Researcher: The target is an acyl-CoA thioester hydrolase from Betaproteobacteria: MPSVFTWNVRVYYEDTDAGGIVYHANYLKFFERARTEWLRATGIDHQALKQLHDAALVVKSISTDYHAPAKLDDTLKLTLSIEKLGRASIVFLQQAWCGDTLLNTARVKIGCVDAALRPRALPDALSNSLAASTRAN

The starting nanobody, numbered sequentially, is: EVQLVESGGGVVQPGGSLRLSCAASGSFSNVVNMAWYRQAPGKQRELVALIIRDGTTDSADSVKGRFTISRVNAKDTVYLQMNSLRPEDTALYYCYMAVKRDDTINYYWGQGTLVTVSS

This is the structural model for those sequences.
């Protein structure tokens, strides 16, 4: 069974538009928070990558499908799993749920770069940890 | 309140060795990582080495091959073995633990132990 990471967010007034629903672009921010918290939970967060390897994770592409709206005070369950783990990239499957209702599905391709923004391999510590995590569930 | 207690710092000549240890005053149930940071005079605090739950370790290039981080299973204790010490390793060394509780991660810092490498 593939490992699925979850992170909950509350929709705040600032997240909604004049129509009273979450503005579509804000799902990208919610998904970014989930990815950051997922990475933090590995034990090798963004700061460790920068400090130890001068490495950063950057978004190469995002595709999203919007299925249903969310509104003020909704609690969204954000799910995240690794769809593909490459030498220098990660493809995430991310979804947002309100209760049993699927709101948004995204595929996010992440690349690893050095300080000069040139592509590089994922640091061994991170890639080994991610490979172990995808097998252990 | 749980506290982290470092020990093992001191004064040593270049080329010498020290072993730092850090223990939690209580018990943590879900430690995500343990780490050592250091801060030299006039510099920012920097990550030296980390060890995560599955035993994977990583360290800064400046200490790779000289410093080894390790932990003892069944205890919330982390060590830093420092070999071939250099004057630039002089710093206040801090123990750090990240502990997951429910939907959050809490961070704990020790008070620091001073390492002085004098030529």
């Amino acid at each position: 069974m593939p490992s699925v990471f979850t992170w909950n967010v509350r929709v705040y007034y600032e997240d909604t538009d004049a129509g009273g629903i979450v503005y579509h672009a804000n799902y990208l921010k919610f998904f970014e928070r989930a990815r950051t918290e997922w990475l933090r939970a590995t034990g090798i967060d963004h700061q460790a990558l920068k400090q130890l390897h001068d490495a950063a994770l950057v978004v190469k592409s995002i595709s999203t499908d919007y299925h249903a709206p969310a509104k003020l005070d909704d609690t969204l369950k954000l799910t995240l799993s690794i769809e593909k783990l490459g030498r220098a990239s990660i493809v995430f499957l991310q979804q947002a749920w309100c209760g049993d209702t699927l709101l948004n599905t995204a595929r996010v391709k992440i690349g690893c770069v050095d300080a000069a923004l040139r592509p590089r391999a994922l640091p061994d510590a991170l890639s080994n940890s991610l490979a172990a995590s995808t097998r252990a569930n | 309140e749980v506290q982290l207690v470092e020990s093992g710092g001191g004064v040593v000549q270049p080329g010498g060795s020290l072993r730092l240890s850090c223990a939690a005053s209580g018990s943590f149930s879900n430690v995500v990582n343990m780490a050592w940071y250091r801060q030299a005079p006039g510099k920012q605090r920097e990550l030296v080495a980390l060890i995560i739950r599955d035993g994977t370790t990583d360290s800064a290039d400046s200490v790779k091959g000289r410093f080894t981080i390790s932990r003892v299973n069944a205890k919330d204790t982390v060590y830093l073995q420092m070999n071939s010490l250099r004057p630039e390793d002089t710093a206040l060394y801090y123990c750090y633990m990240a502990v997951k509780r429910d939907d959050t991660i809490n961070y704990y810092w020790g008070q620091g132990t001073l390492v002085t490498v004098s030529s």

Modeller: All structures and binding outcomes here are computed predictions, not measurements.

Researcher: Quick check on L50->Q + T56->H + I105->R + Y107->N: gain, loss or wash?

Modeller: A large predicted loss, with no reliable pose. In the starting nanobody, L50 rests against target L52, T56 against target A125, and I105 and Y107 engage target R40. Polar replacements may spoil that packing, and R105 could repel R40, but their effects can't be separated.

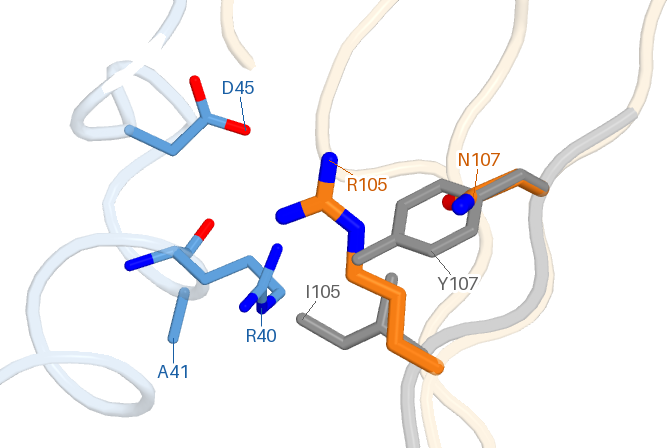
I105->R and Y107->N overlaid on the earlier pose by target R40, A41 and D45, with old side chains gray, new ones orange and target residues blue. These views use one predicted model apiece and draw its polar contacts as dashes; some don't hold up in repeat predictions, and the text doesn't count them.

Researcher: Does I52->V + T56->V + D58->M + D103->L diminish binding?

Modeller: Yes, sharply in the prediction, and the placement becomes uncertain. In CDR2, I52 covers target G43 and I44, while D58 hydrogen-bonds to target H53. Valine has less reach and methionine is a poor hydrogen-bond partner, so either could contribute.

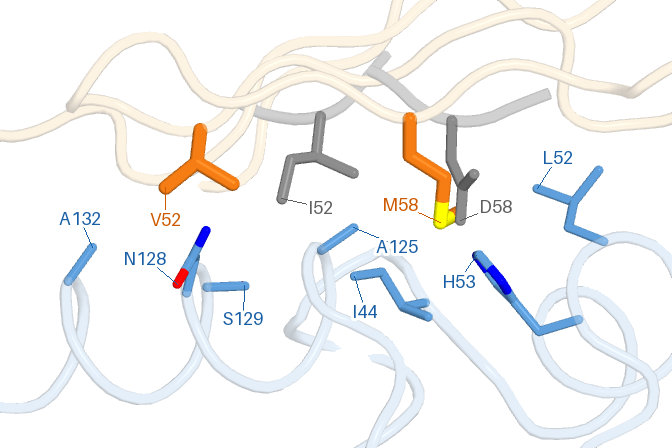
D58->M and I52->V with target I44, L52, H53 and A125.

Researcher: Does I52->P + T56->Y improve affinity?

Modeller: No, predicted affinity drops steeply, without a convincing pose. Proline could distort CDR2 where it meets target G43 and I44, or tyrosine could crowd target A125.

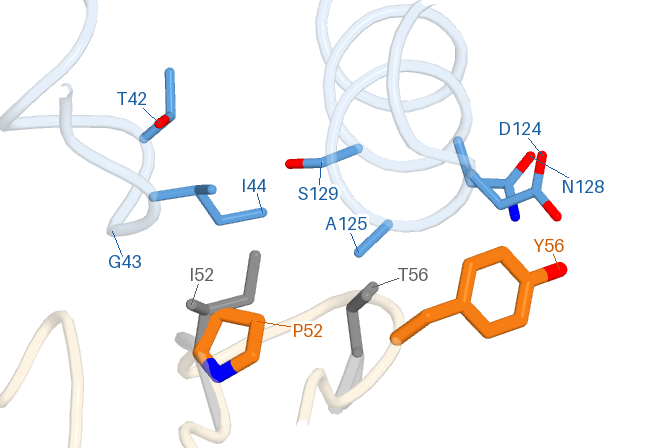
I52->P and T56->Y overlaid on the earlier pose near target G43, I44 and A125.

Researcher: Is D103->N an upgrade?

Modeller: Yes, a predicted upgrade, and it becomes the working design. In CDR3, D103 only grazes target W7 and N8, whereas asparagine lies against W7 and hydrogen-bonds to the N8 backbone. A neutral amide that can donate a hydrogen bond probably suits this strand better than a carboxylate. Binder K100 also takes over from V32 in contacting target A41.

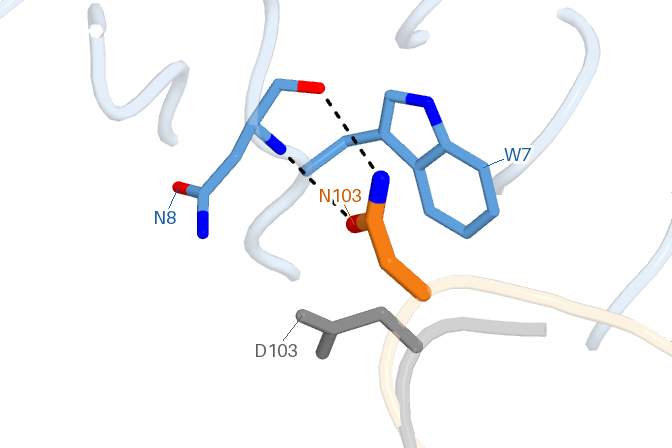
D103->N beside target W7 and N8.

Researcher: Is D54->R + D102->M + N103->W + I105->Y bad news for binding?

Modeller: Yes, modelled binding suffers. R54 loses the aspartate's hydrogen bond to target S129, and neither M102 nor W103 holds a contact. Y105 keeps target R40 but not A41. Binder K100 also leaves A41, and Y107 loses its bond to R40, so the bulkier CDR3 seems to fit less well.

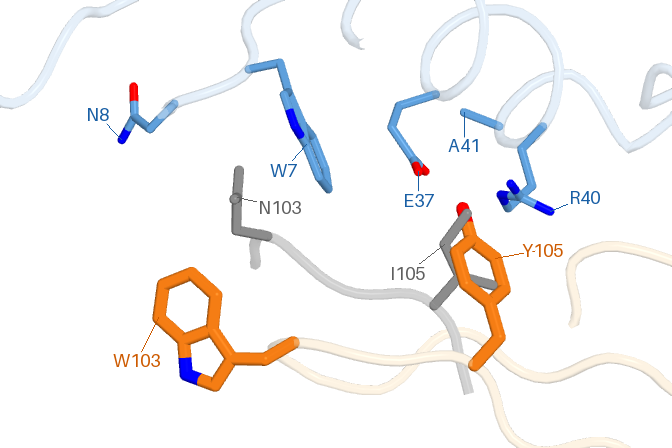
I105->Y and N103->W with target W7, N8, R40 and A41.

Researcher: Is D58->F + N103->D harmful or helpful?

Modeller: Apparently very harmful: no dependable complex is predicted. Reverting to D103 undoes the earlier gain, but the starting design has a pose with that aspartate. That casts suspicion on F58, which is bulky and cannot make D58's hydrogen bond to target H53.

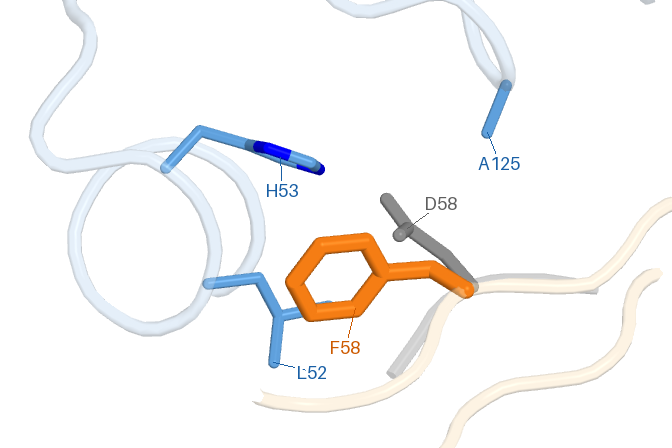
D58->F overlaid on the earlier pose by target L52, H53 and A125.

Researcher: T56->I + A98->R: gain, loss or wash?

Modeller: A predicted gain, and both join the working design. The larger, nonpolar I56 extends from target A125 to N128 and S129 along a helix. Where A98 has no lasting contact, arginine reaches a salt bridge with target D45 and a hydrogen bond to the target R40 backbone. Binder V32 regains target A41 and K100 meets target F5, though D54 loses its bond to S129. Either mutation could be driving the gain.

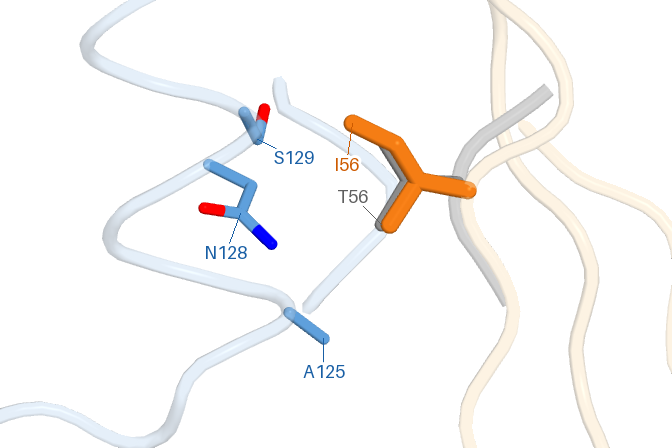
T56->I with target A125, N128 and S129.

Researcher: Is binding diminished with N33->V?

Modeller: No, it is predicted to stay about level, and the working design keeps N33. Valine in this CDR1 position still touches target G43 but loses the hydrogen bond to its backbone, while binder R98 adds packing against target D45. That hydrogen bond seems dispensable.

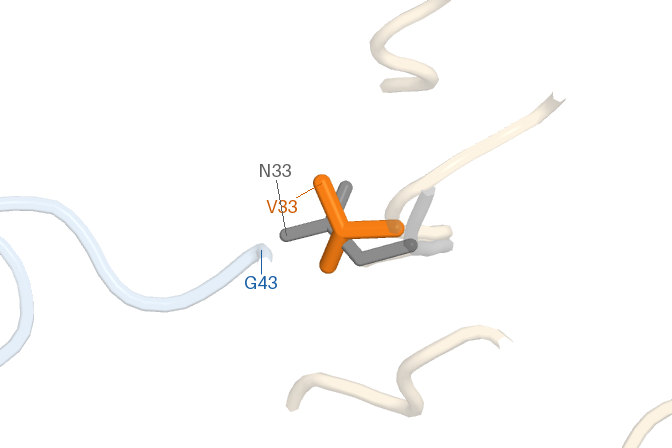
N33->V beside target G43.

Researcher: Does affinity improve with R53->Q + S59->A + R98->K + Y107->R?

Modeller: No, computed affinity falls. Binder positions 53 and 59 make little contact either way. K98 keeps the salt bridge with target D45 but loses arginine's contacts with target R40. R107 replaces a hydrogen bond to R40 with a nearby like charge, and binder N103 lets go of target N8. Repulsion and lost contacts plausibly both matter.

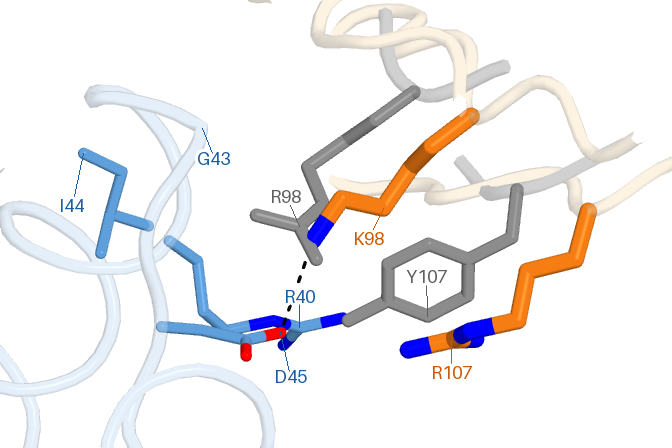
R98->K and Y107->R with target R40, G43, I44 and D45.

Researcher: Would T104->R be an upgrade?

Modeller: More of a sidegrade in the prediction, so it isn't adopted at this step. Both side chains only brush target W7, which suggests a tolerant position at the edge of the interface.

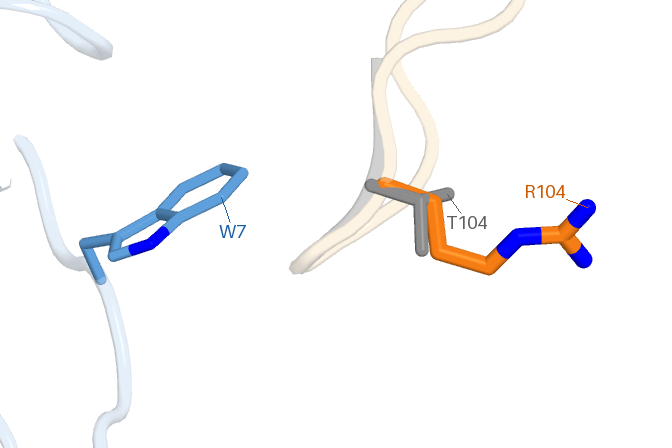
T104->R near target W7.

Researcher: Does N30->G + I52->L spell trouble for binding?

Modeller: No, the prediction is about neutral, and the working design stands. Binder position 30 stays off the target. L52 touches target I44 as well as G43, so a similarly sized hydrophobic residue appears to fit, without a clear benefit.

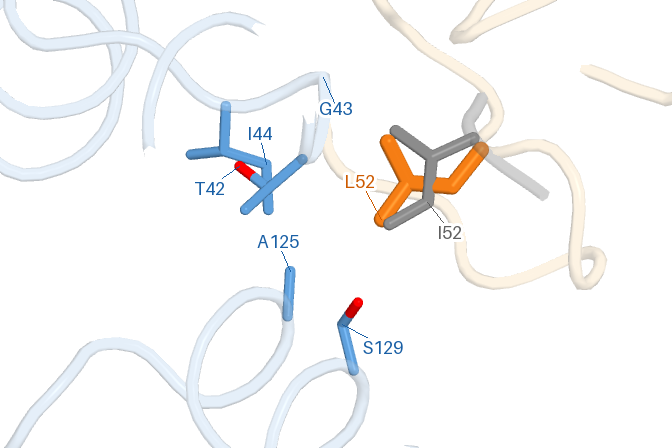
I52->L with target T42, G43 and I44.

Researcher: Does D58->S + K100->L + N103->D + Y107->W harm or help?

Modeller: It harms predicted binding greatly, leaving no trustworthy pose. The mutations replace binder side chains that hydrogen-bond to target H53, N8 and R40, plus K100, which lies against target F5 and A41. With so many contacts at stake, no single cause stands out.

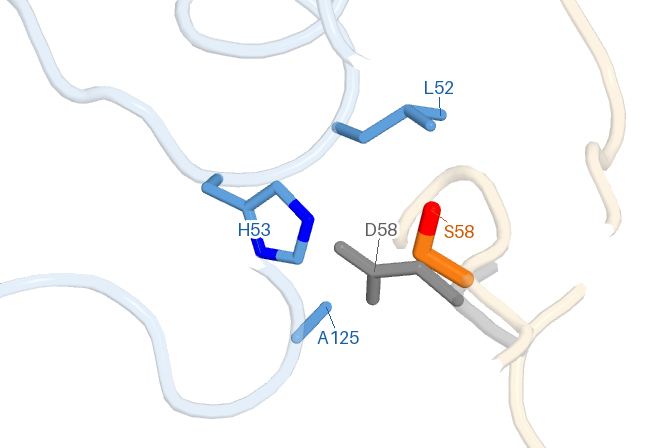
D58->S by target L52, H53 and A125.

Researcher: Is N33->D + I52->L a gain, a loss or a wash?

Modeller: A large predicted loss. Binder L52 again covers target G43 and I44, while D33 touches G43 without the backbone hydrogen bond. Since I52->L is tolerated earlier, and valine loses that same bond harmlessly, the likely problem is a negative charge pressed against the target loop.

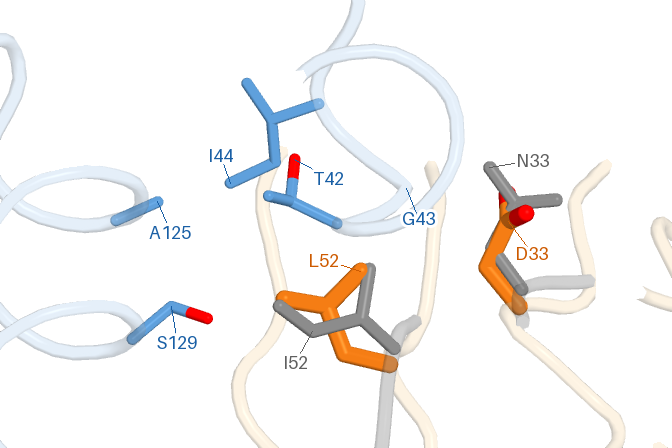
I52->L and N33->D with target T42, G43 and I44.

Researcher: Does T57->P + S59->K + N103->D + Y107->R weaken binding?

Modeller: Yes, greatly in the model, and the pose is unresolved. Binder T57 and S59 hardly reach the target, but proline might bend the backbone beside D58. D103 probably gives up the bond to target N8, and R107 may again repel target R40.

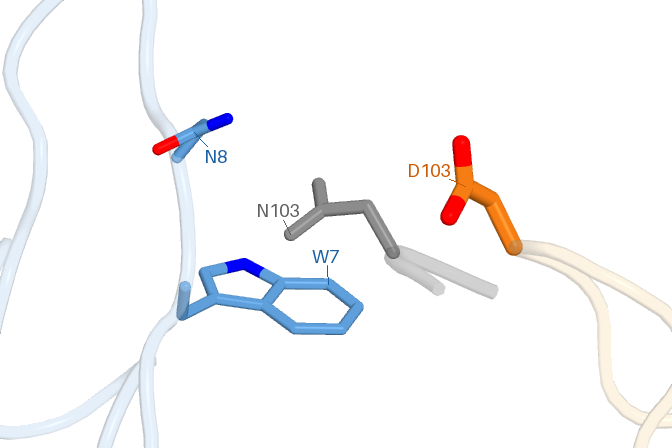
N103->D by target W7 and N8.

Researcher: Is affinity any better with V32->P?

Modeller: No, predicted affinity drops. Proline loses valine's contact with target A41, as does binder K100. Binder N33 shifts its hydrogen bond from the target G43 backbone to that of A41, and R98 picks up G43. The rearrangement apparently fails to make up for the lost packing.

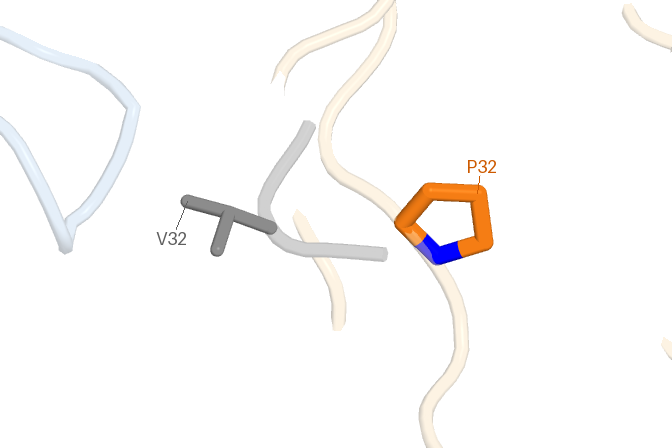
V32->P, with the old binder overlaid on the new pose and no target residue close enough to draw.

Researcher: Is V32->I + R53->T + I56->V + R98->E an upgrade?

Modeller: No, a major predicted downgrade, with no credible pose. Glutamate would put a negative charge where R98 pairs with target D45, making it a natural suspect. But V56 also has less reach along target A125, N128 and S129, and the other two mutations alter residues beside target A41.

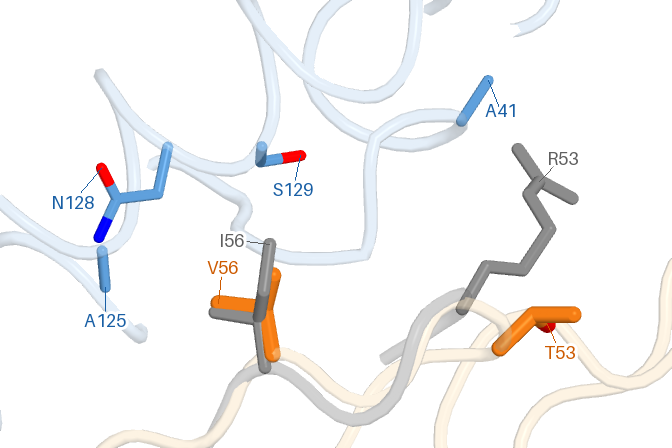
I56->V and R53->T with target A41, A125, N128 and S129.

Researcher: Is V99->T + K100->A + T104->R + Y107->D bad news?

Modeller: No, good news: predicted binding rises, and all four enter the working design. D107 turns tyrosine's hydrogen bond with target R40 into a salt bridge. A100 keeps target A41 but gives up F5, T99 stays out of contact, and R104 still just skims target W7. Binder V32 adds target G43, and R98 gains a hydrogen bond to the target I44 backbone, though it now sits near R40's like charge. The new charge pair is a plausible explanation, but it isn't tested alone.

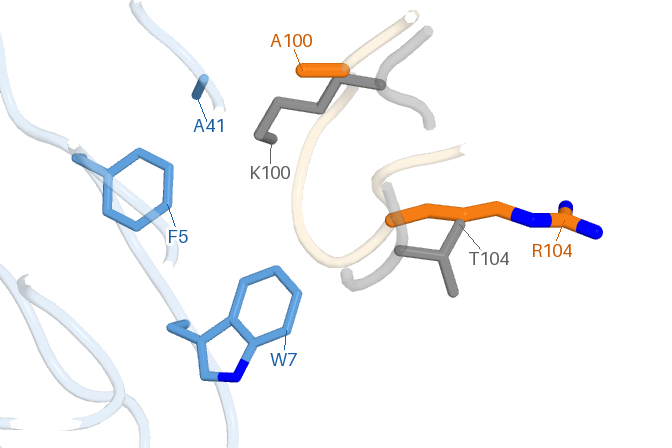
K100->A and T104->R with target F5, W7 and A41.

Researcher: Is I52->L + D54->P + I56->L + R98->E helpful or harmful?

Modeller: Very harmful in the prediction, and no pose is reliable. E98 again reverses the charge facing target D45 and cannot donate arginine's hydrogen bonds to the target R40 and I44 backbones. P54 and L56 could also disturb CDR2 against the target helix, while I52->L is tolerated in an earlier step.

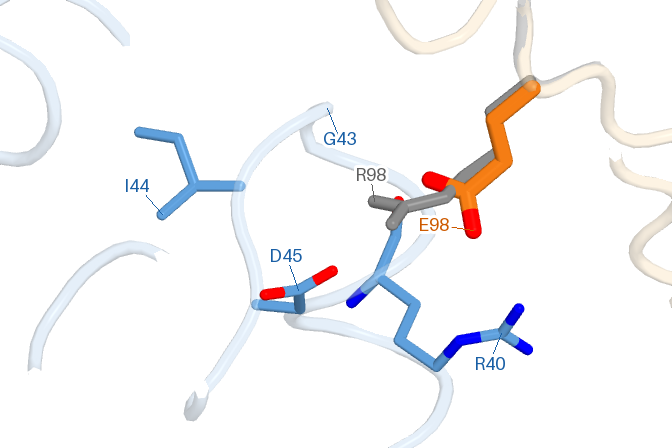
R98->E overlaid on the earlier pose by target R40, G43, I44 and D45.

Researcher: Which design is best overall?

Modeller: The one carrying T56->I + A98->R + V99->T + K100->A + D103->N + T104->R + Y107->D. It is predicted to bind far better than the start, with a confidently modelled interface.

Its sequence is: EVQLVESGGGVVQPGGSLRLSCAASGSFSNVVNMAWYRQAPGKQRELVALIIRDGITDSADSVKGRFTISRVNAKDTVYLQMNSLRPEDTALYYCYMRTARDNRINDYWGQGTLVTVSS

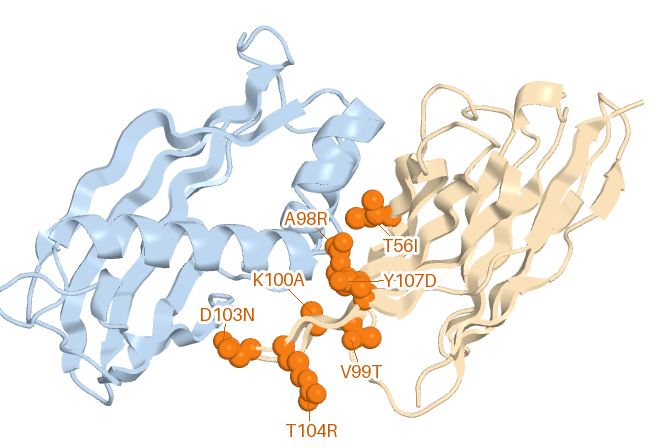
The whole final complex, with the target pale blue, the binder pale orange and side chains that differ from the start as orange spheres.

Researcher: What does this target want from a binder?

Modeller: The predictions favor complementary charges in CDR3: arginine at 98 for target D45 and the nearby backbone, and aspartate at 107 for target R40. They also favor asparagine at 103 against target W7 and N8, the one gain traced to a single mutation. In CDR2, every variant replacing D58, the partner of target H53, does far worse, though always alongside other mutations.

Nonpolar side chains supply much of the rest. Binder V32, A100 and I105 gather around target A41, L47 and L50 meet target L52, and I52 covers target G43 and I44. Binder I56 lies along target A125, N128 and S129. Binder position 33 accepts asparagine or valine, and 104 threonine or arginine.

The predictions argue against proline at binder position 32 and aspartate at 103. Less directly, they disfavor a negative charge at 33 or 98, a positive charge at 107, and proline in CDR2.